Changing a nanobody's interface with a JAB domain protein

A phenylalanine sits in a loop of the target, a JAB domain-containing protein from a Gemmataceae bacterium, amid a site that mixes greasy side chains with acidic ones. The binder was a 116-residue nanobody. All structures and binding outcomes here were predicted by computer, and none was measured.

Target sequence: MSLLDDQIIRSSLLQAWAESKPGTFEAHEEGGFILRDTDGALRVERWPRGGQNEIFVPLHPGGKRGDATIVATFHTHPNVGPDFQQEPSLTDIRAVRDDAELSHAEFEGEYVISHEQVYRIETDGRVRTIGETKTVLKID

Starting nanobody: QVQLQESGGGLVQAGGSLRLSCAASGNTSSIYSMGWYRQAPGKEREFVAGILSGGTFYADSVKGRFTISRDNAKNTVYLQMNSLKPEDTAVYYCAARPGRFAKAYWGQGTQVTVSS

The predicted pose of the binder on its target:
């Protein structure tokens, strides 16, 4: 069962996608932690509003936010046009693969939401296409 | 392999200003981001301001009053704190990270005390 099959998680990602103002001159990255609380409940904690192609991630010592475990991260690629890449960048891939505070067993990787596809960066740095954004996020 | 040294803390009256400095040494080419955090007595350490290559980021409680900046030639990050309030009283820590999801290197902290 994918994290994106959870309605709370899917709704939160859809909200983040909408807030990133995709395809407009105001487009900017949005993102967050997908957390599992100690009782097993899933939720999203959003990051500060990002820039055009960068985002500031809050500290997460031990792969946690408070008592909650980070099970995934996500961010949006809402820009369009020939200067903007829909798939994860090399910087995105390196961060997931190499940054040590997300090396715990429960961490599944990072979802990247773009106009046409949702991708997942696996913990080993492979990039997997999850599916069409409209289908994955249940738009309409 | 990155060392951070804060300076510029002190005692200041409400409404006053202070400028904090954080000098980085060691393997500074590996730094992805730098930032300021603060911890008041009995509270958890909280984010104040951060700087990436392309932008600056602020906690809502300090927007408009604090400015983070960097001198790349000196590997030094500054926090200009204006219109200080007693609730800004805390130990201020500099942090540097070698990656978006990496563990931070921390300085030892500098005390800021704002009297009313």
């Amino acid at each position: 069962m994918s994290l994106l099959d959870d309605q709370i998680i899917r709704s939160s990602l859809l909200q983040a996608w909408a807030e990133s103002k995709p395809g407009t001159f105001e487009a900017h990255e949005e993102g967050g932690f997908i957390l599992r609380d100690t009782d097993g409940a899933l939720r999203v904690e959003r990051w500060p509003r990002g820039g055009q192609n960068e985002i500031f991630v809050p500290l997460h010592p031990g792969g946690k936010r408070g008592d909650a475990t980070i099970v995934a991260t996500f961010h949006t690629h809402p820009n369009v046009g020939p200067d903007f890449q829909q798939e994860p960048s090399l910087t995105d891939i390196r961060a997931v693969r190499d940054d040590a505070e997300l090396s715990h067993a429960e961490f599944e990787g990072e979802y990247v939401i773009s106009h046409e596809q949702v991708y997942r960066i696996e913990t080993d740095g492979r990039v997997r296409t999850i599916g069409e954004t409209k289908t994955v996020l249940k738009i309409d | 392999q990155v060392q951070l040294q804060e300076s510029g803390g002190g005692l200041v009256q409400a409404g006053g200003s202070l400028r904090l400095s954080c000098a980085a040494s060691g393997n500074t080419s590996s730094i992805y981001s730098m930032g300021w955090y603060r911890q008041a007595p009995g509270k958890e350490r909280e984010f104040v301001a951060g700087i990436l290559s392309g932008g600056t980021f602020y906690a809502d409680s300090v927007k408009g009053r604090f400015t983070i900046s960097r001198d790349n030639a000196k590997n030094t990050v500054y926090l200009q704190m204006n219109s200080l309030k007693p609730e800004d009283t805390a130990v201020y820590y500099c942090a540097a990270r070698p990656g978006r999801f990496a563990k931070a290197y921390w300085g030892q902290g500098t005390q800021v005390t704002v009297s009313s």

Residues are numbered sequentially along each chain, without an antibody numbering scheme. At the start, binder F47 in the framework and L52 and F57 in CDR2 surrounded that phenylalanine, target F56. Binder framework residues Y37 and W106 lay against target L59. In CDR3, R97 hydrogen-bonded to the target's V57 backbone and H60, R100 formed a salt bridge with target D92, and F101 nestled among target W47, V57, H60, T73, A95, D99 and L102. Each variant was built from, and compared with, the best design up to that point, called the parent sequence.

The Y32A/G54S variant showed reduced predicted binding to the target. In CDR1, Y32 had only grazed target I55, and alanine made no lasting contact. In CDR2, S54 kept the backbone hydrogen bond to target E54 and added another bond and some packing, but neighbouring binder G55 lost its bond to E54. Extra contacts at one position did not guarantee a gain overall.

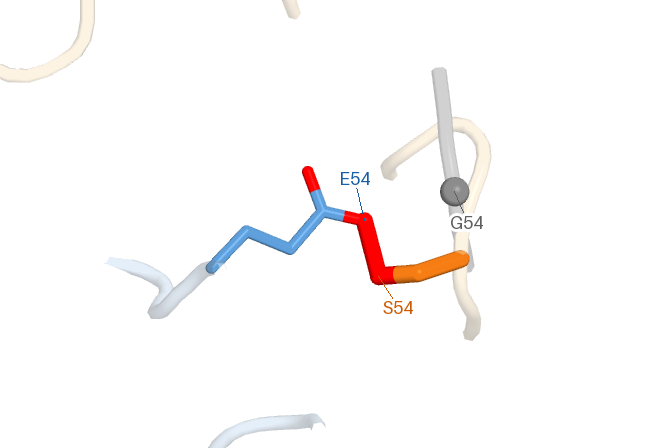
G54S beside target E54, with the old side chain in gray, the new one in orange and target residues in blue. Dashes in these pictures mark polar contacts in a single prediction; a bond that most other predictions lack is treated as absent in the text.

In terms of predicted binding, S33L/S53P/K103R was a long step backward from the parent sequence. Binder S33 and S53 had brushed target F56 and E54, respectively, while K103 in CDR3 rested on target E101. The variant could not be placed reliably on the target. Leucine may have crowded F56, or proline may have distorted CDR2.

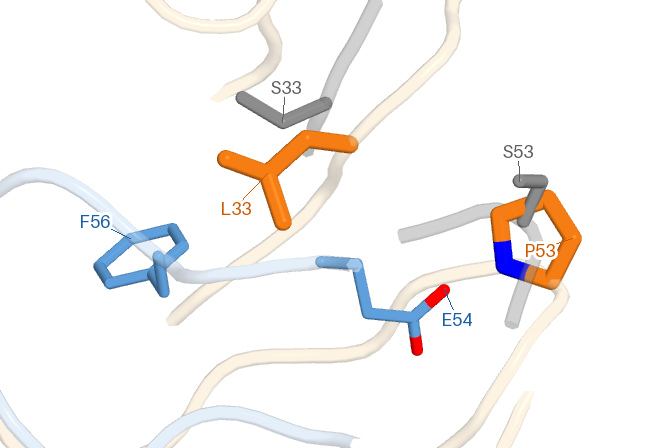
S33L and S53P near target E54 and F56.

In this binder, G99L/K103S sharply reduced predicted binding. Binder G99 had made glancing contact with target D99, and serine replaced the lysine lying on target E101. No dependable complex emerged. Glycine allows backbone angles that leucine disfavors, so CDR3 may have lost its shape.

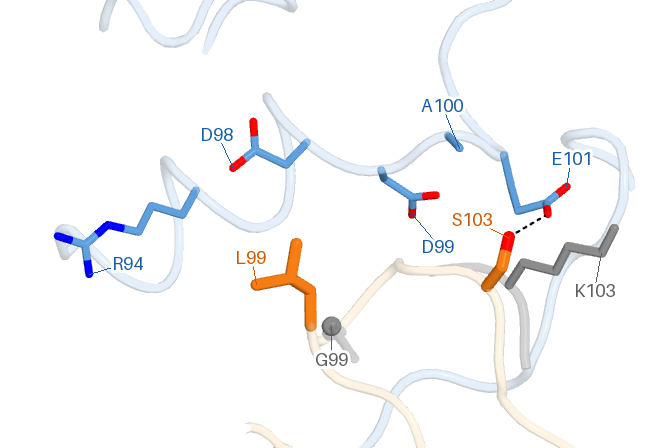
G99L and K103S near target D98, D99 and E101.

F57W/R97K/F101N greatly weakened predicted binding to the target. Binder W57 added contact with target P48 and a hydrogen bond to the R49 backbone, and binder K103 gained a salt bridge with target E101. However, K97 lost arginine's bond to target H60, and N101 retained only target A95 and D99 from phenylalanine's pocket. Binder G55 and R100 also lost backbone bonds. A small polar amide was probably a poor filler for this largely nonpolar space.

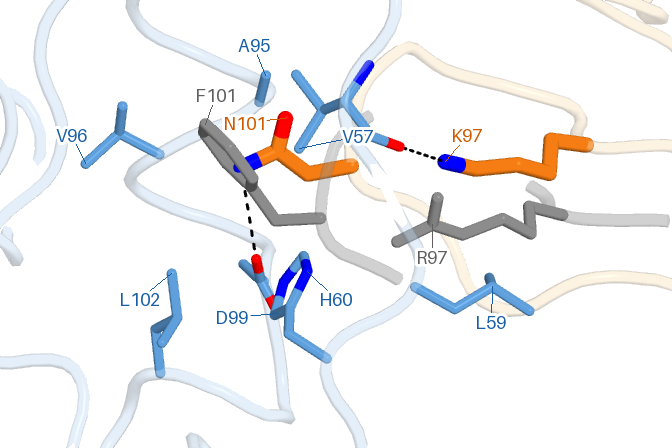
R97K and F101N with target V57, L59, H60, A95 and D99.

The M34T/F57W variant showed improved predicted binding and became the parent sequence. Binder position 34, in CDR1, had no steady target contact before or after. W57 stayed on target F56, exchanged target G50 for P48, and hydrogen-bonded to the target's R49 backbone, as its ring NH allows and phenylalanine cannot. Binder S53 gained a bond to target E54, while F101 lost touch with target H60. The new bonds may have helped, but an indirect effect of threonine could not be separated from them.

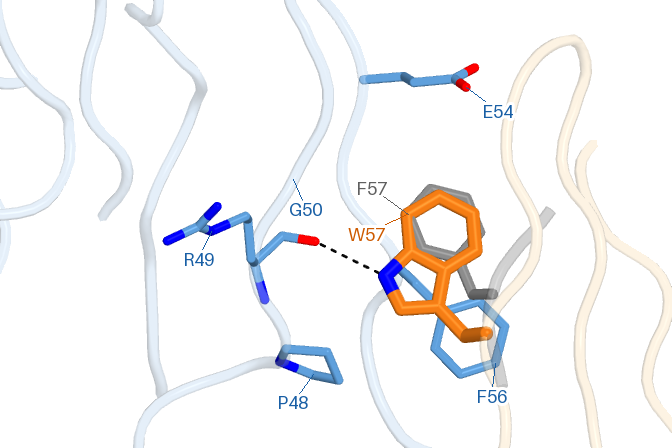
F57W with target P48, R49, G50 and F56.

In terms of predicted binding, W57F/K103A/A104G was an improvement over the parent sequence and replaced it, with T34 retained. The restored F57 lay on target G50, E54 and F56, giving up the R49 bond, and binder S53 lost its bond to E54. A103 still touched target E101, so that contact needed no positive charge, and G104 skimmed target L59 as alanine had. Elsewhere, binder Y37 gained a hydrogen bond to the target's L59 backbone, F47 reached target P48, and F101 reached target V96. Smaller residues late in CDR3 may have let the whole face settle more closely.

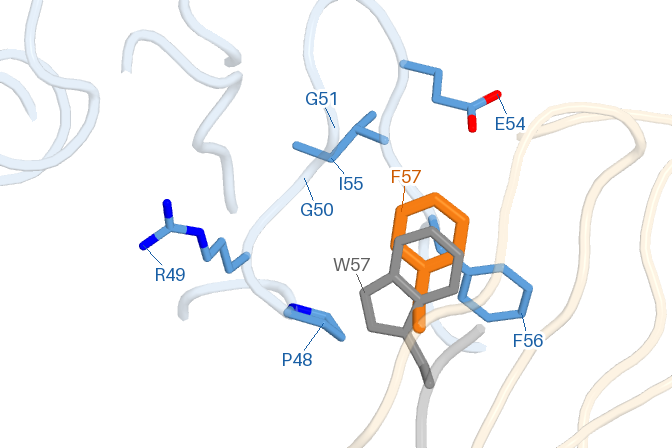
W57F with target R49, G50, E54 and F56.

In this binder, F57N/R100K steeply reduced predicted binding. N57 touched the same target residues that tryptophan had in M34T/F57W, though with much less nonpolar surface to offer F56. K100 kept the backbone bond to target D99, but its salt bridge went to target E110 instead of D92, and it left target A95 for W47. Keeping the charge did not keep the geometry, although the lost ring could also explain the decline.

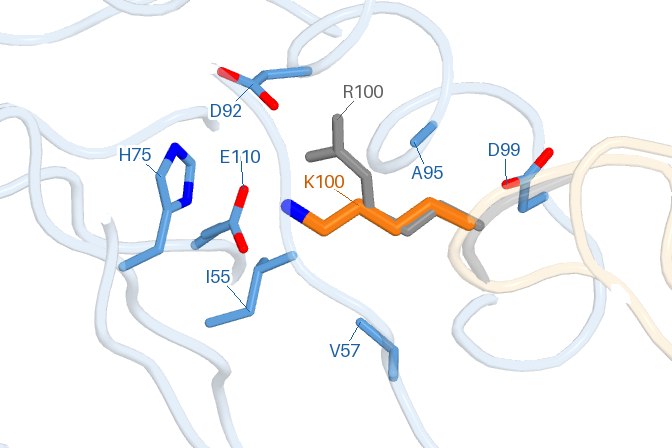
R100K with target V57, D92, D99 and E110.

G50M/F57Y/F101W markedly weakened predicted binding and left no trustworthy arrangement of the two proteins. Binder G50 in CDR2 had sat at the edge of target F56, F57 had packed on it, and F101 had filled the pocket by target W47. Every change added bulk, so crowding was a plausible cause.

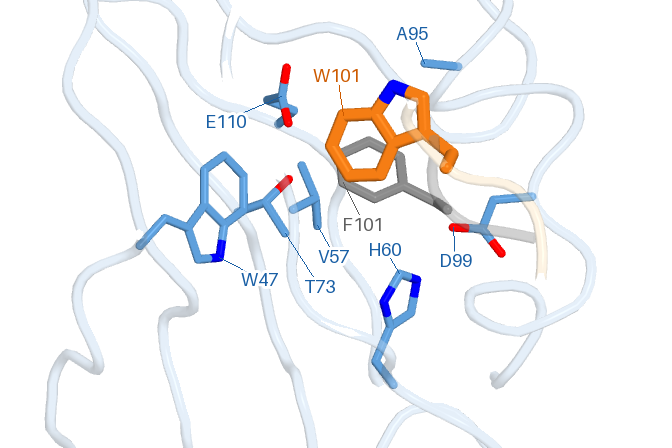
F101W with target W47, V57, T73 and A95.

The G54A/R97Q/R100T variant showed greatly reduced predicted binding, and its position on the target was uncertain. Binder G54 had by then only brushed target E54, but the arginines had bonded to target V57, H60, D92 and D99. Shorter, neutral side chains probably lacked the reach and charge that suited this acidic surface.

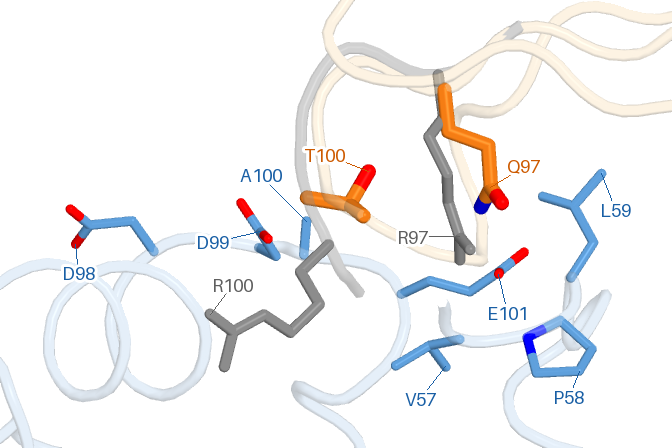
R97Q and R100T, overlaid on the parent's pose, near target V57, L59 and D99.

In terms of predicted binding, L52F/R97P fell far behind the parent sequence, with no reliable docking. Binder L52 had fitted against target E54 and F56, where a ring might be too large. Proline could not donate the hydrogen bonds that R97 had made to target V57 and H60, and it may also have bent the base of CDR3.

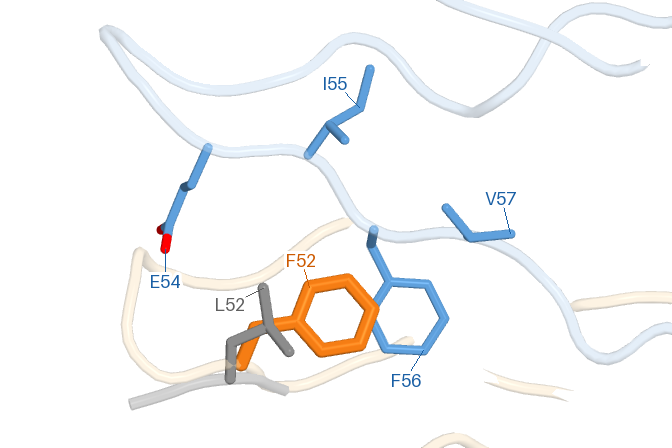
L52F, overlaid on the parent's pose, beside target E54 and F56.

In this binder, S33P/A95G/R97L cut predicted binding heavily, leaving no credible complex to inspect. Binder S33 had packed on target F56, and binder A95, at the start of CDR3, had grazed target L59. Leucine might imitate R97's packing on L59 but not its hydrogen bonds, while proline and glycine could have disturbed the backbone.

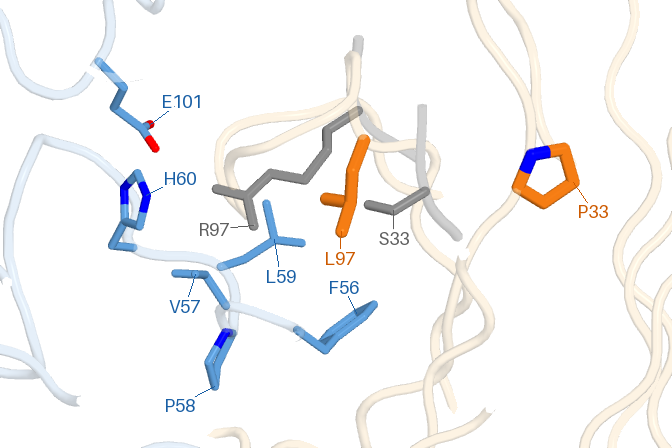
S33P and R97L, overlaid on the parent's pose, near target F56, V57, L59 and H60.

F101Q/A102S substantially weakened predicted binding to the target. Q101 touched target H60 and hydrogen-bonded to D99 but lost target W47, T73, V96, L102 and E110. Binder S102 left target D99 and merely grazed L59. Binder R97 lost its bond to target H60, and R100 its backbone bond to D99, and a new contact between binder E44 and target G66 did not compensate. As with asparagine, an amide seemed unable to replace the ring.

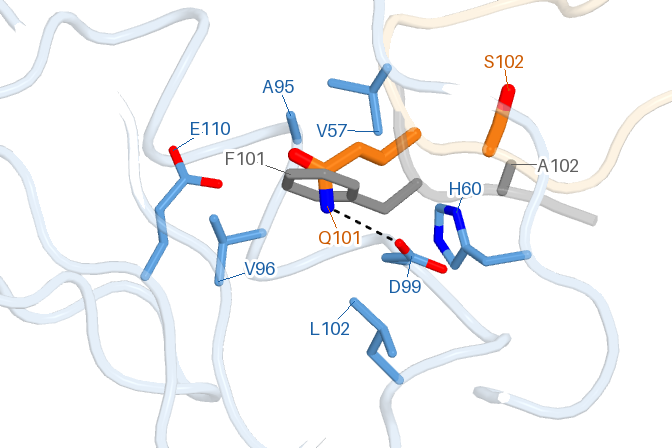
F101Q and A102S with target V57, H60, A95 and D99.

The T34W/R100F variant showed much lower predicted binding and had no well-defined placement. Binder T34 had only skirted target F56, and since this position usually points into a nanobody's core, tryptophan may have strained the fold. Phenylalanine at binder position 100 had no charge with which to continue the salt bridge to target D92.

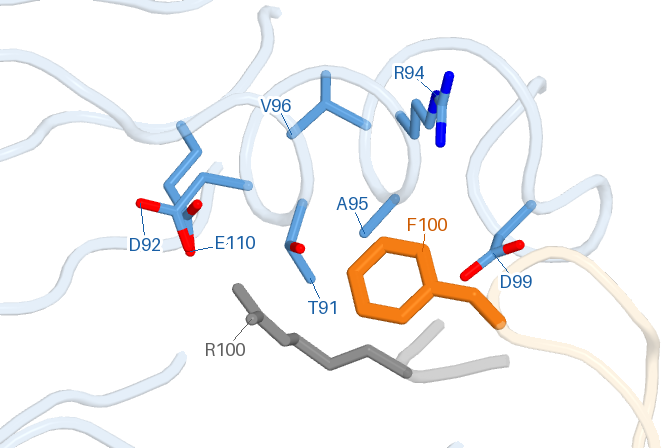
R100F, overlaid on the parent's pose, near target D92, A95 and D99.

In terms of predicted binding, R97N/G104I was a major setback from the parent sequence, and the complex could not be modelled with confidence. Asparagine was probably too short to span target V57 and H60 as arginine had. Isoleucine also put a branched side chain where binder G104 had lain just beside target L59.

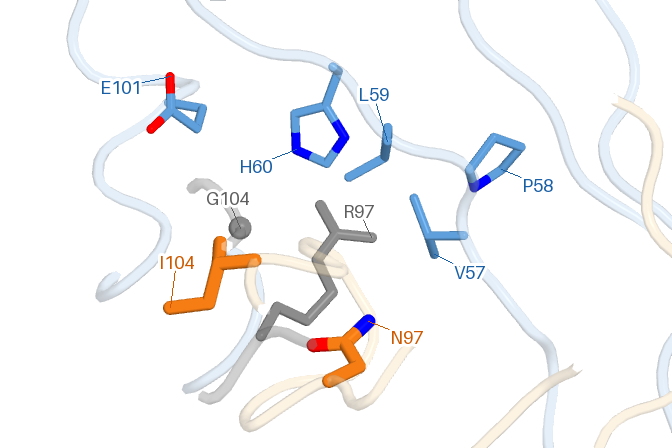
R97N and G104I near target V57, L59 and H60.

In this binder, T34L/G54N/F101L reduced predicted binding considerably. Binder L34 and N54 stayed marginal to target F56 and E54, respectively. L101 kept target V57, A95, V96 and D99 and gained a backbone bond to H60, but no longer reached W47, T73, L102 or E110. Binder R97 gained a bond to the target's P58 backbone, while binder positions 100 and 101 lost their backbone bonds to target D99 and A102 lost its packing there. Hydrophobicity without the ring's size and shape appeared insufficient.

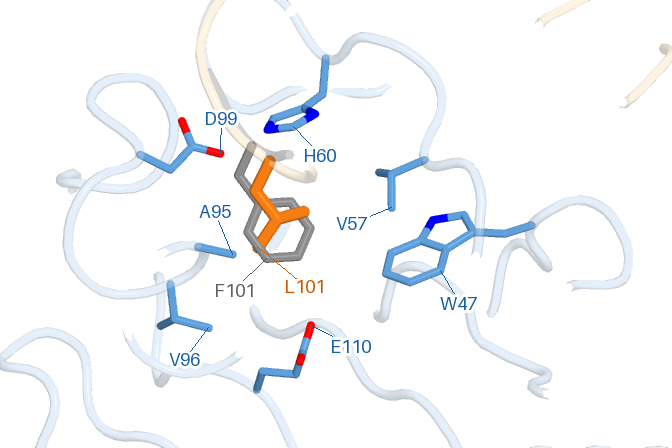
F101L with target W47, V57, H60, A95 and D99.

G50W/G54A severely weakened predicted binding, and no convincing bound structure resulted. The binder's glycines had lightly touched target F56 and E54, respectively. Light contact need not mean spare room: tryptophan, like methionine earlier, may have taken space that F56 needed, although alanine could also have strained the CDR2 turn.

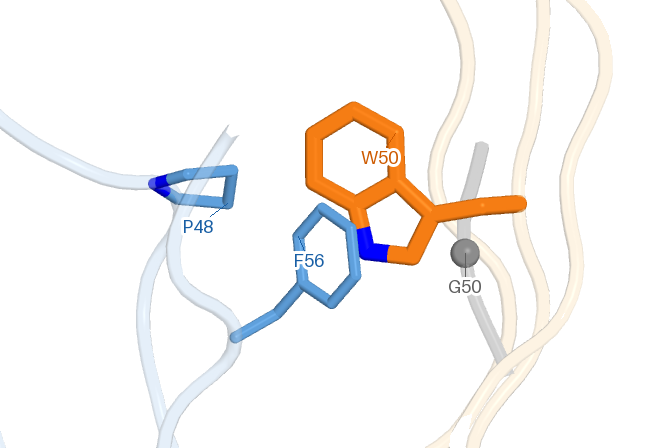
G50W beside target P48 and F56.

The G35S/R97Y/F101Y variant showed far poorer predicted binding, with its docking unresolved. Serine added a side chain where binder G35 in CDR1 had bordered target F56. One tyrosine replaced the arginine bonded to target V57 and H60, and the other added a hydroxyl to the ring in the W47 pocket, where it may have lacked room or a partner.

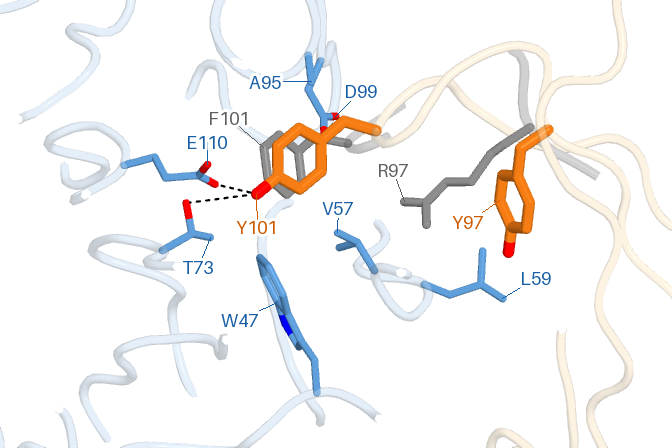
R97Y and F101Y with target W47, V57, L59 and T73.

The best design overall was the parent sequence established by W57F/K103A/A104G. It differed from the start by M34T/K103A/A104G, had a confidently modelled interface, and was predicted to bind far better. None of those changes was tested alone.

Final nanobody: QVQLQESGGGLVQAGGSLRLSCAASGNTSSIYSTGWYRQAPGKEREFVAGILSGGTFYADSVKGRFTISRDNAKNTVYLQMNSLKPEDTAVYYCAARPGRFAAGYWGQGTQVTVSS

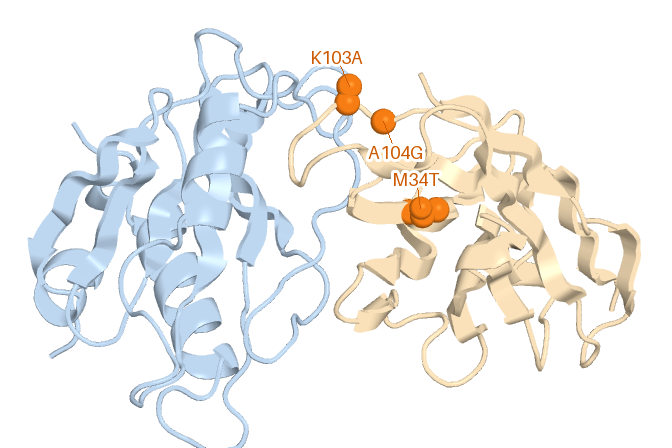
The final complex, with the target in pale blue, the binder in pale orange and side chains that differ from the start as orange spheres.

For this target, the predictions favored phenylalanine at binder position 101, filling the pocket of target W47, V57, T73, A95, V96 and L102. They favored arginine at 97, bonding to the target's V57 backbone and H60, and at 100, pairing with target D92. Around target F56 they favored binder F47, L52 and an aromatic residue at 57, with small residues at 33, 35 and 50 and glycine at 54. Binder Y37 and W106 covered target L59, and the small T34, A103 and G104 accompanied the gains.

Because changes always came in groups, these preferences remain inferences. The predictions argued against replacing either arginine, even with lysine, against polar, smaller or larger substitutes for binder F101, and against adding bulk or proline where the nanobody lay close to the target's loop around F56.